# Side-chain swaps in a minibinder for a Sphingomonas hemerythrin domain protein

An arginine projects from one helix of the target, with a leucine a turn away and small alanines nearby, offering a binder a positive charge right beside a nonpolar patch. The target is a hemerythrin HHE cation binding domain-containing protein from Sphingomonas sp. BK069, and its partner is an 82-residue minibinder. All structures here are predicted, and every binding outcome is computed from them rather than measured.

Target sequence: MASIHADEHRHMIGLASTIIALARHDACERADEIARLRLQFARLVNSHCAEEGRAIQDAVRAGIVPSDLASSMQRELLAWRADLATCNCEWPSSRLIREPSEFAIRFRKLIEALQSYVAREEAQILTPMGRA

Starting binder: MSAREITEAFFKSLKRIKKKAISNPDLSKLFDKAINLGVEVFIELEPYQNEGAYGENTGKPEEISKLFNELAKVFAELVKKA

Folding the sequences together gives this model.
């Protein structure tokens, strides 16, 4: 049974994959589209994390999810969100166009970390929440 | 100072204090707020970063200024406590 949070994880990863592909192959020609997708990704991450954080806290209060597990994973997610914000700052569109391969390398590593995180979150937190 | 330069300075400062802020529960709550405000600033400023000098556009200068002031207060508290 897929949760809405897991669907949002797929959407975030799909957007990120598109950004990486465009940066690698069409950075100069599609610069405006890349910028729009990066803003869309940032907005989706922010709204997803806020909504999901509320749901996880409710599950902790209900005794469905261990408090220390939720806290540990929320700190890891916060660290990742800070890394995304840093990447957004360090890579304005003008630099991305000039150094697209380096952006793609940096952003891919960030997305790989997200993929690892969401896999663990789905297994350890979201699945128990869905059974309750 | 351009919108780009302000955004860059903010995120460099976030990077500097990240470890301490995340490991302390009181600081991590403030850090989360700083990240959320920084994302809002990034979204509000992105149209201006590609159009030249900040302030030539008719965007939302009062909202941007309010966001920067709120962000500055949160960040000053983070730096003081970290």
């Amino acid at each position: 049974m897929a949760s809405i949070h897991a669907d949002e994880h797929r959407h975030m990863i799909g957007l990120a994959s598109t950004i990486i592909a465009l940066a690698r192959h069409d950075a100069c020609e599609r610069a405006d589209e890349i910028a729009r997708l990066r803003l869309q990704f940032a907005r989706l991450v922010n709204s997803h994390c806020a909504e999901e954080g509320r749901a996880i806290q409710d599950a902790v209060r209900a005794g469905i999810v261990p408090s220390d597990l939720a806290s540990s994973m929320q700190r890891e997610l916060l660290a990742w969100r800070a890394d995304l914000a840093t990447c957004n700052c360090e890579w304005p569109s003008s630099r991305l166009i000039r150094e697209p391969s380096e952006f793609a390398i940096r952003f891919r590593k960030l997305i790989e970390a997200l993929q690892s995180y969401v896999a663990r979150e789905e297994a350890q937190i979201l699945t128990p929440m869905g059974r309750a | 100072m351009s919108a780009r330069e302000i955004t860059e300075a903010f995120f460099k400062s976030l990077k500097r204090i990240k470890k301490k802020a995340i490991s302390n529960p009181d600081l991590s709550k403030l850090f989360d707020k700083a990240i959320n405000l920084g994302v809002e600033v990034f979204i509000e400023l992105e149209p201006y970063q590609n159009e030249g000098a900040y302030g030539e556009n008719t965007g939302k200068p009062e909202e941007i200024s309010k966001l920067f002031n709120e962000l500055a207060k949160v960040f000053a508290e983070l730096v003081k406590k970290a």

That arginine is target R81, which starts out engaged by D32 and N36 on the binder's second helix. The binder's first helix lies along target residues from R75 to E90. Each variant is made from, and compared with, the current lead, meaning the best design so far.

## S28L + D32Y

Both swaps fall on helix 2, where S28 grazes target L78, and D32 rests against that leucine while forming a salt bridge with target R81. The variant's predicted effect on binding, relative to the starting design, is to reduce it.

No reliable bound arrangement emerges. Losing the salt bridge or adding bulk could be responsible, but the swaps cannot be judged separately, and both are dropped.

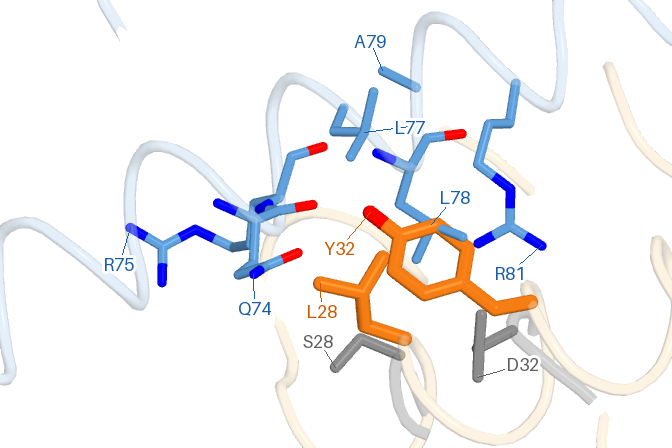
D32Y and S28L are overlaid on the earlier pose near target L78 and R81, with old side chains gray, new ones orange and target residues blue. Here and below, any dashes link polar atoms that lie close in one sampled model; a bond that most other predictions lack is treated as absent in the text.

## I43Q

Binder I43, on helix 2, lies against target R43. I43Q makes predicted binding weaker.

The binder cannot be placed with confidence, and isoleucine stays. Arginine has a hydrocarbon stem beneath its charged tip, and a nonpolar neighbor may suit that stem better than a polar amide does.

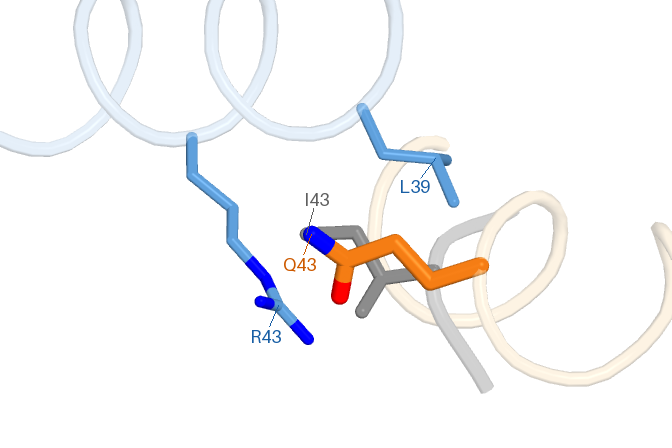
I43Q is shown with target L39 and R43.

## E8D + I35D

E8 on helix 1 brushes target C89, while I35 on helix 2 sits against target R81 and A82. Owing to E8D + I35D, the complex is predicted to weaken.

Its geometry is uncertain, and neither swap is kept. Burying a carboxylate in place of a hydrocarbon is usually costly, so I35D is the likelier cause, although it is never tried alone.

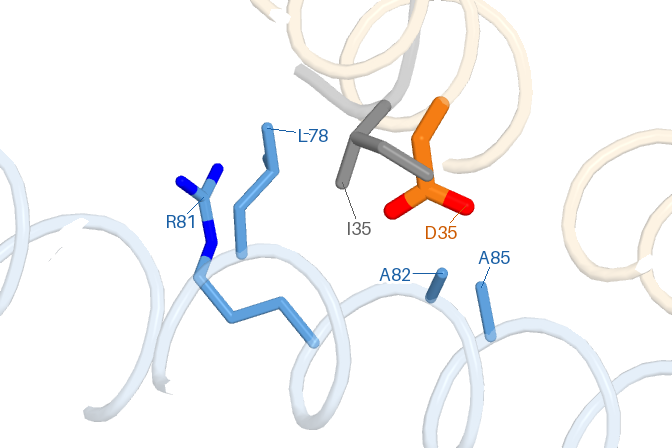
I35D is overlaid on the earlier pose beside target L78, R81, A82 and A85.

## S28R + N36T

On helix 2, S28 makes only glancing contact with target L78, and N36 hydrogen-bonds to target R81. What this variant does to computed binding is improve it, so it becomes the current lead.

R28 stretches along target R75 and L78, and T36 keeps the bond to R81. The added packing may outweigh the repulsion between R28 and target R75, but this comparison cannot divide the credit between the swaps.

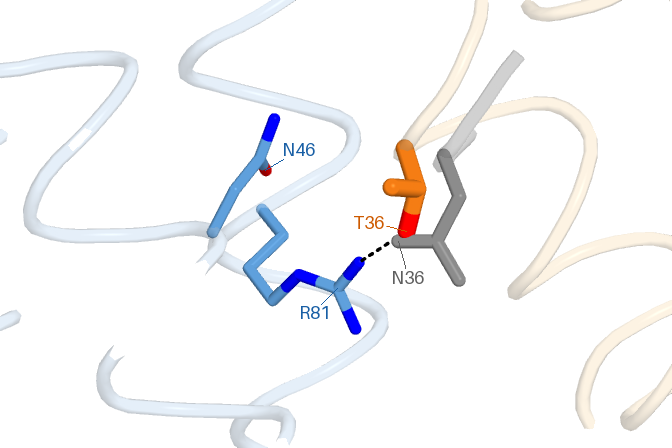
N36T appears with target N46 and R81.

## N50T

N50 on helix 2 has no consistent partner on the target. N50T leaves predicted binding about the same.

Threonine does reach target S93, but that contact apparently adds little. The current lead keeps its asparagine.

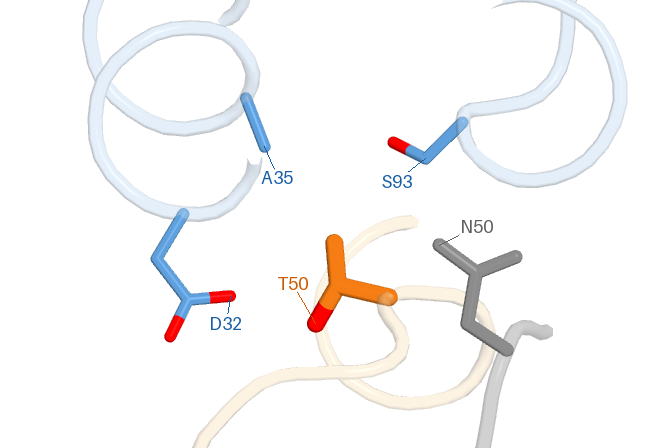
N50T is shown near target D32, A35 and S93, with the old binder superimposed on the new pose.

## K18E

This swap reverses a charge on helix 1, where K18 lies against target A82 and forms a salt bridge with target D83. With K18E, the modelled complex strengthens, and the swap is carried forward.

The binder shifts, setting E18 against target A79 and letting R28 hydrogen-bond to target S71. Besides the D83 bridge, it gives up the links from K15 to target E90, I22 to target A79 and E46 to target S93. The new seating may fit better overall, but the contacts alone do not explain the gain.

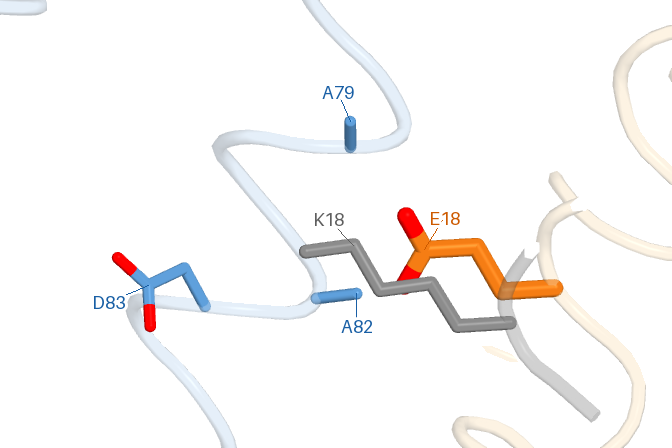
K18E appears with target A79, A82 and D83.

## I43L

In the current lead, I43 on helix 2 touches target A42 and R43. What I43L does to predicted binding is essentially nothing, so isoleucine remains.

The binder moves, and leucine meets target R38, L39 and N88. F11, I22 and I35 gain packing, while E18 and V39 lose contacts and R28 releases target S71. These changes may cancel out. Taken with I43Q, this suggests that nonpolar character matters more here than exact shape.

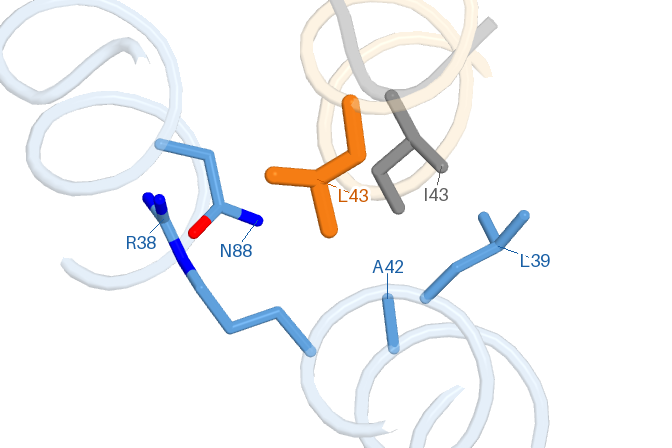
I43L is shown with target R38, L39, A42 and N88, with the old binder superimposed on the new pose.

## E18F + I22Q + T36S

On helix 1, E18 touches target A79 and I22 touches target L78. On helix 2, T36 hydrogen-bonds to target R81 and, through its backbone, to target N46. Together, the swaps make predicted binding far weaker, and none is kept.

In a shifted pose, F18 lies against target S71, Q74 and R75, Q22 only skims the target, and S36 bonds to N46 but not R81. Binder F11 moves from target C89 to L78 and A82, while E8 and R28 also lose contacts. Helix 1 seems to have slid out of register, though no single swap can be blamed.

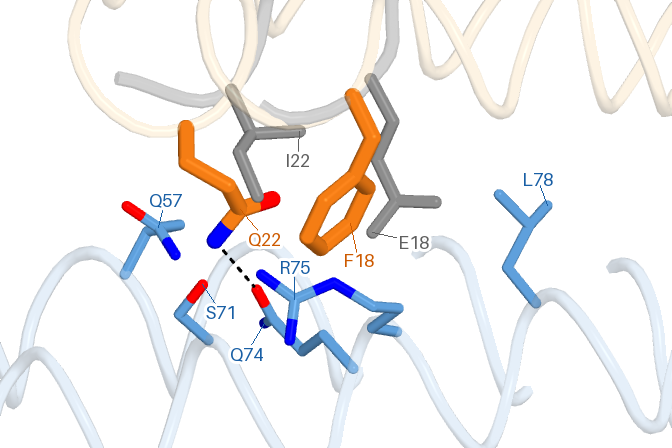
E18F and I22Q appear near target Q57, S71, Q74 and R75, with the old binder superimposed on the new pose.

## N50V

N50 on helix 2 still makes no lasting contact with the target. Owing to N50V, the complex is predicted to weaken greatly, and asparagine stays.

There is no dependable pose to explain why. Valine resembles the tolerated threonine with a methyl in place of the hydroxyl, which hints that this position prefers a polar group.

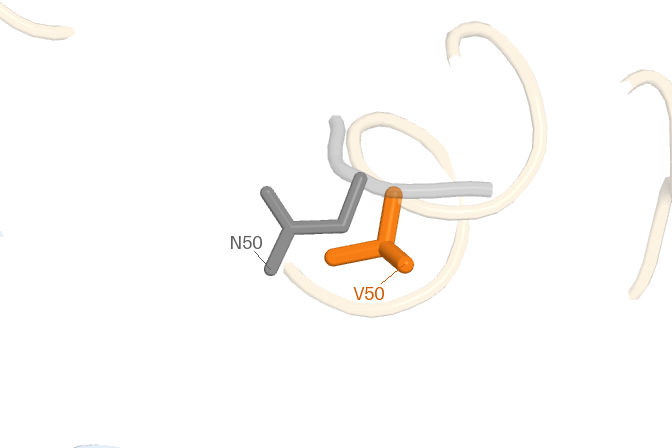
N50V is overlaid on the earlier pose, with no target residue near enough to draw.

## T36N

This swap restores the original helix 2 residue in place of T36, which bonds to target N46 and R81. Its effect on predicted binding is to reduce it, so threonine is retained.

Asparagine still reaches target R81, but the backbone bond to N46 is gone. The binder shifts, with I22 regaining target A79 and R28 losing target S71. Because this swap is made alone, it supports a contribution from T36 itself, perhaps through how its compact, branched side chain seats the helix.

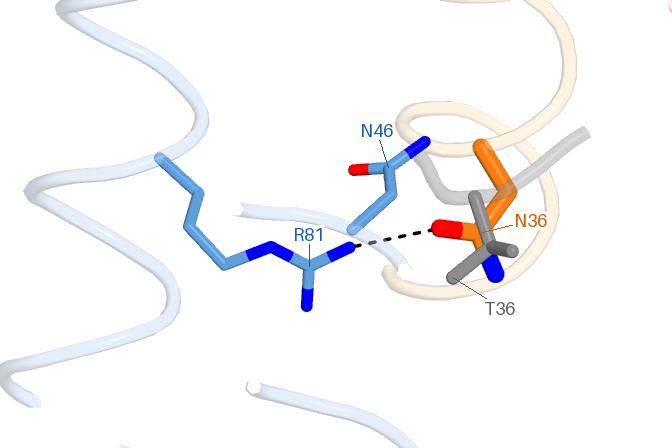
T36N is shown with target N46 and R81.

## E18Y

E18 on helix 1 rests against target A79. E18Y makes computed binding much weaker, and glutamate stays.

The binder's placement is unresolved. Both variants with an aromatic ring at position 18 fare badly, and this one isolates the position, suggesting that a rigid, bulky ring fits poorly where flexible lysine and glutamate are accommodated.

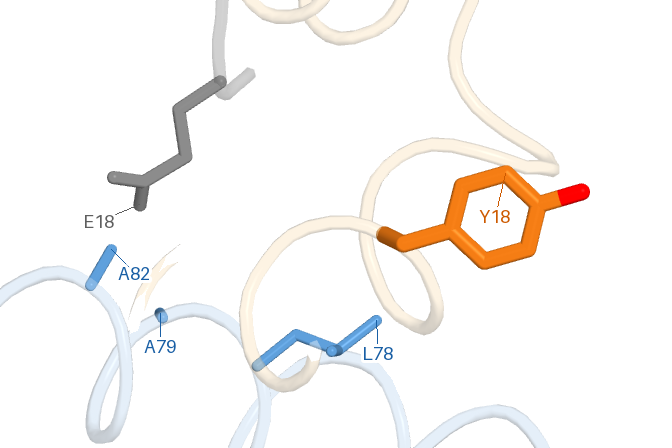
E18Y is overlaid on the earlier pose near target L78, A79 and A82.

## R4L + K15M

On helix 1, R4 hydrogen-bonds to the backbone of target C89 and leans on target P92, while K15 just reaches target D83. With R4L + K15M, the modelled complex weakens sharply, and both swaps are discarded.

No trustworthy pose is available. Removing two positive charges near target D83 and E90 may hurt, as may losing arginine's hydrogen bond, but the effects cannot be separated.

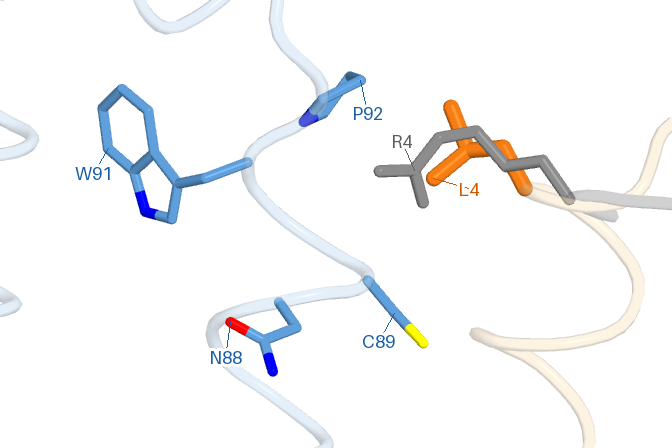
R4L is overlaid on the earlier pose beside target N88, C89, W91 and P92.

## K15W

Here K15, with its light touch on target D83, is the only helix 1 residue changed. What K15W does to predicted binding is reduce it greatly, so lysine remains.

The binder adopts a different pose, with tryptophan against target R75 and L78. Both variants that put a hydrophobic residue here do poorly, so a charged side chain may help to favor the current lead's orientation even when its direct contact is slight.

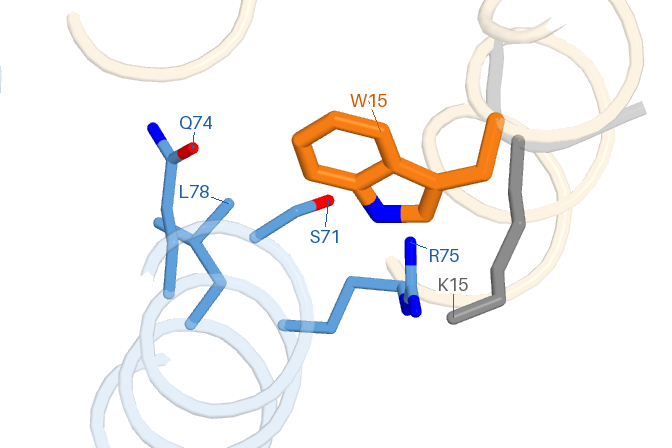
K15W appears with target S71, Q74, R75 and L78, with the old binder superimposed on the new pose.

## I35L

I35 on helix 2 nestles against target R81 and A82. I35L makes predicted binding stronger, and this variant becomes the current lead.

Leucine touches the same residues. Elsewhere, K15 gains a salt bridge with target D83, although the like-charged E18 also comes near that aspartate. Moving the side chain's branch outward may let the helices settle together better, while preserving the nonpolar character that I35D removes.

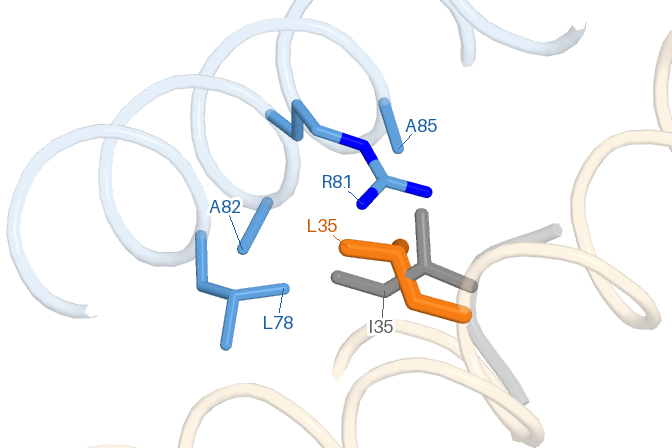
I35L is shown with target L78, R81, A82 and A85.

## D32S + F42Y + P47E

All three swaps lie on helix 2. Binder D32 touches target L78 and pairs with target R81, while F42 and P47 have no stable target contacts in the current lead. Owing to these swaps, the complex is predicted to strengthen, and all are carried forward.

S32 keeps the L78 contact without the salt bridge. Y42 lies against target L39, N88 and C89, and E47 forms a salt bridge with target R43. As the pose shifts, F31, I43 and E46 gain packing against target L78, A42 and L39, respectively. Replacing proline may also steady the helix, but the gain belongs to the combination.

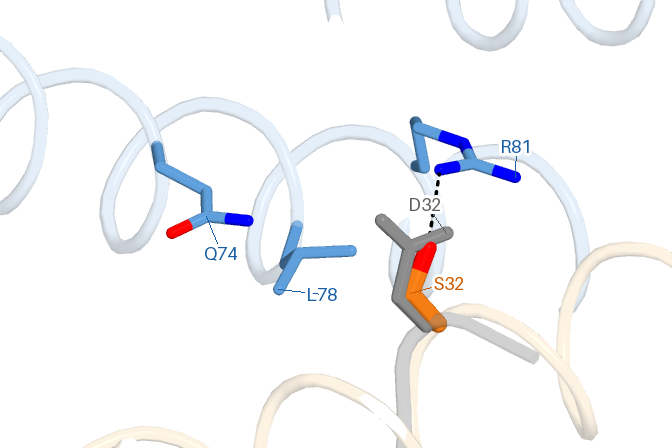
D32S appears with target Q74, L78 and R81.

## E46D

Binder E46, on helix 2, now rests against target L39. The variant's predicted effect on binding is to reduce it, so glutamate is kept.

Aspartate hardly reaches L39, and Y42 loses its contact with target C89. Since the charge is unchanged, the shorter side chain is the likely cause.

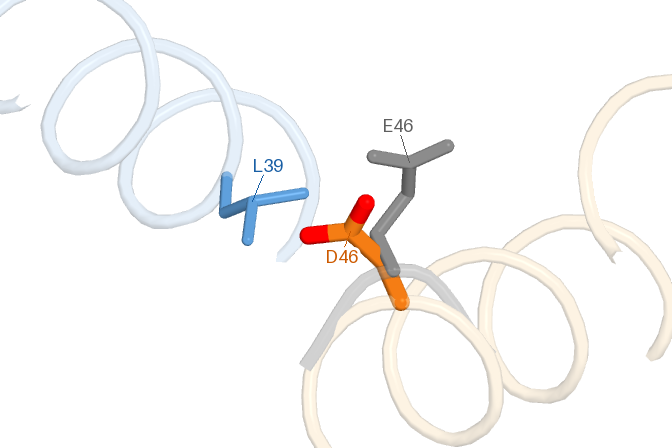
E46D is shown with target L39.

## What this target wants from a binder

The best design overall carries K18E + S28R + D32S + I35L + N36T + F42Y + P47E. It is predicted to bind far better than the start, with a confidently modelled interface.

Final binder: MSAREITEAFFKSLKRIEKKAISNPDLRKLFSKALTLGVEVYIELEEYQNEGAYGENTGKPEEISKLFNELAKVFAELVKKA

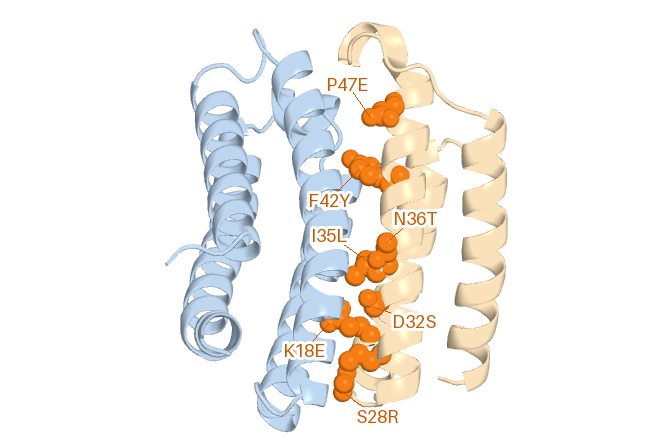
The whole final complex shows the target in pale blue, the binder in pale orange and the side chains that differ from the start as orange spheres.

The predictions favor a nonpolar core, with binder F11 against target A85 and C89, I22 and F31 against target L78, and leucine at 35 against target R81 and A82. Beside it, threonine is preferred to asparagine at 36 for hydrogen bonding to target R81 and N46. Binder position 43 accepts isoleucine or leucine, and position 46 favors the reach of glutamate toward target L39.

Around that core, the predictions favor long, charged side chains: R4 by target P92, K15 by target D83 and E18 by target A79. Binder R28, S32, Y42 and E47 are supported only as parts of combinations.

They disfavor aromatic rings at 18, hydrophobic replacements at 15, glutamine at 43, aspartate at 46, valine at 50 and probably a buried charge at 35. They do not require keeping every salt bridge, since the original ones from binder positions 18 and 32 both disappear in variants with better predicted binding.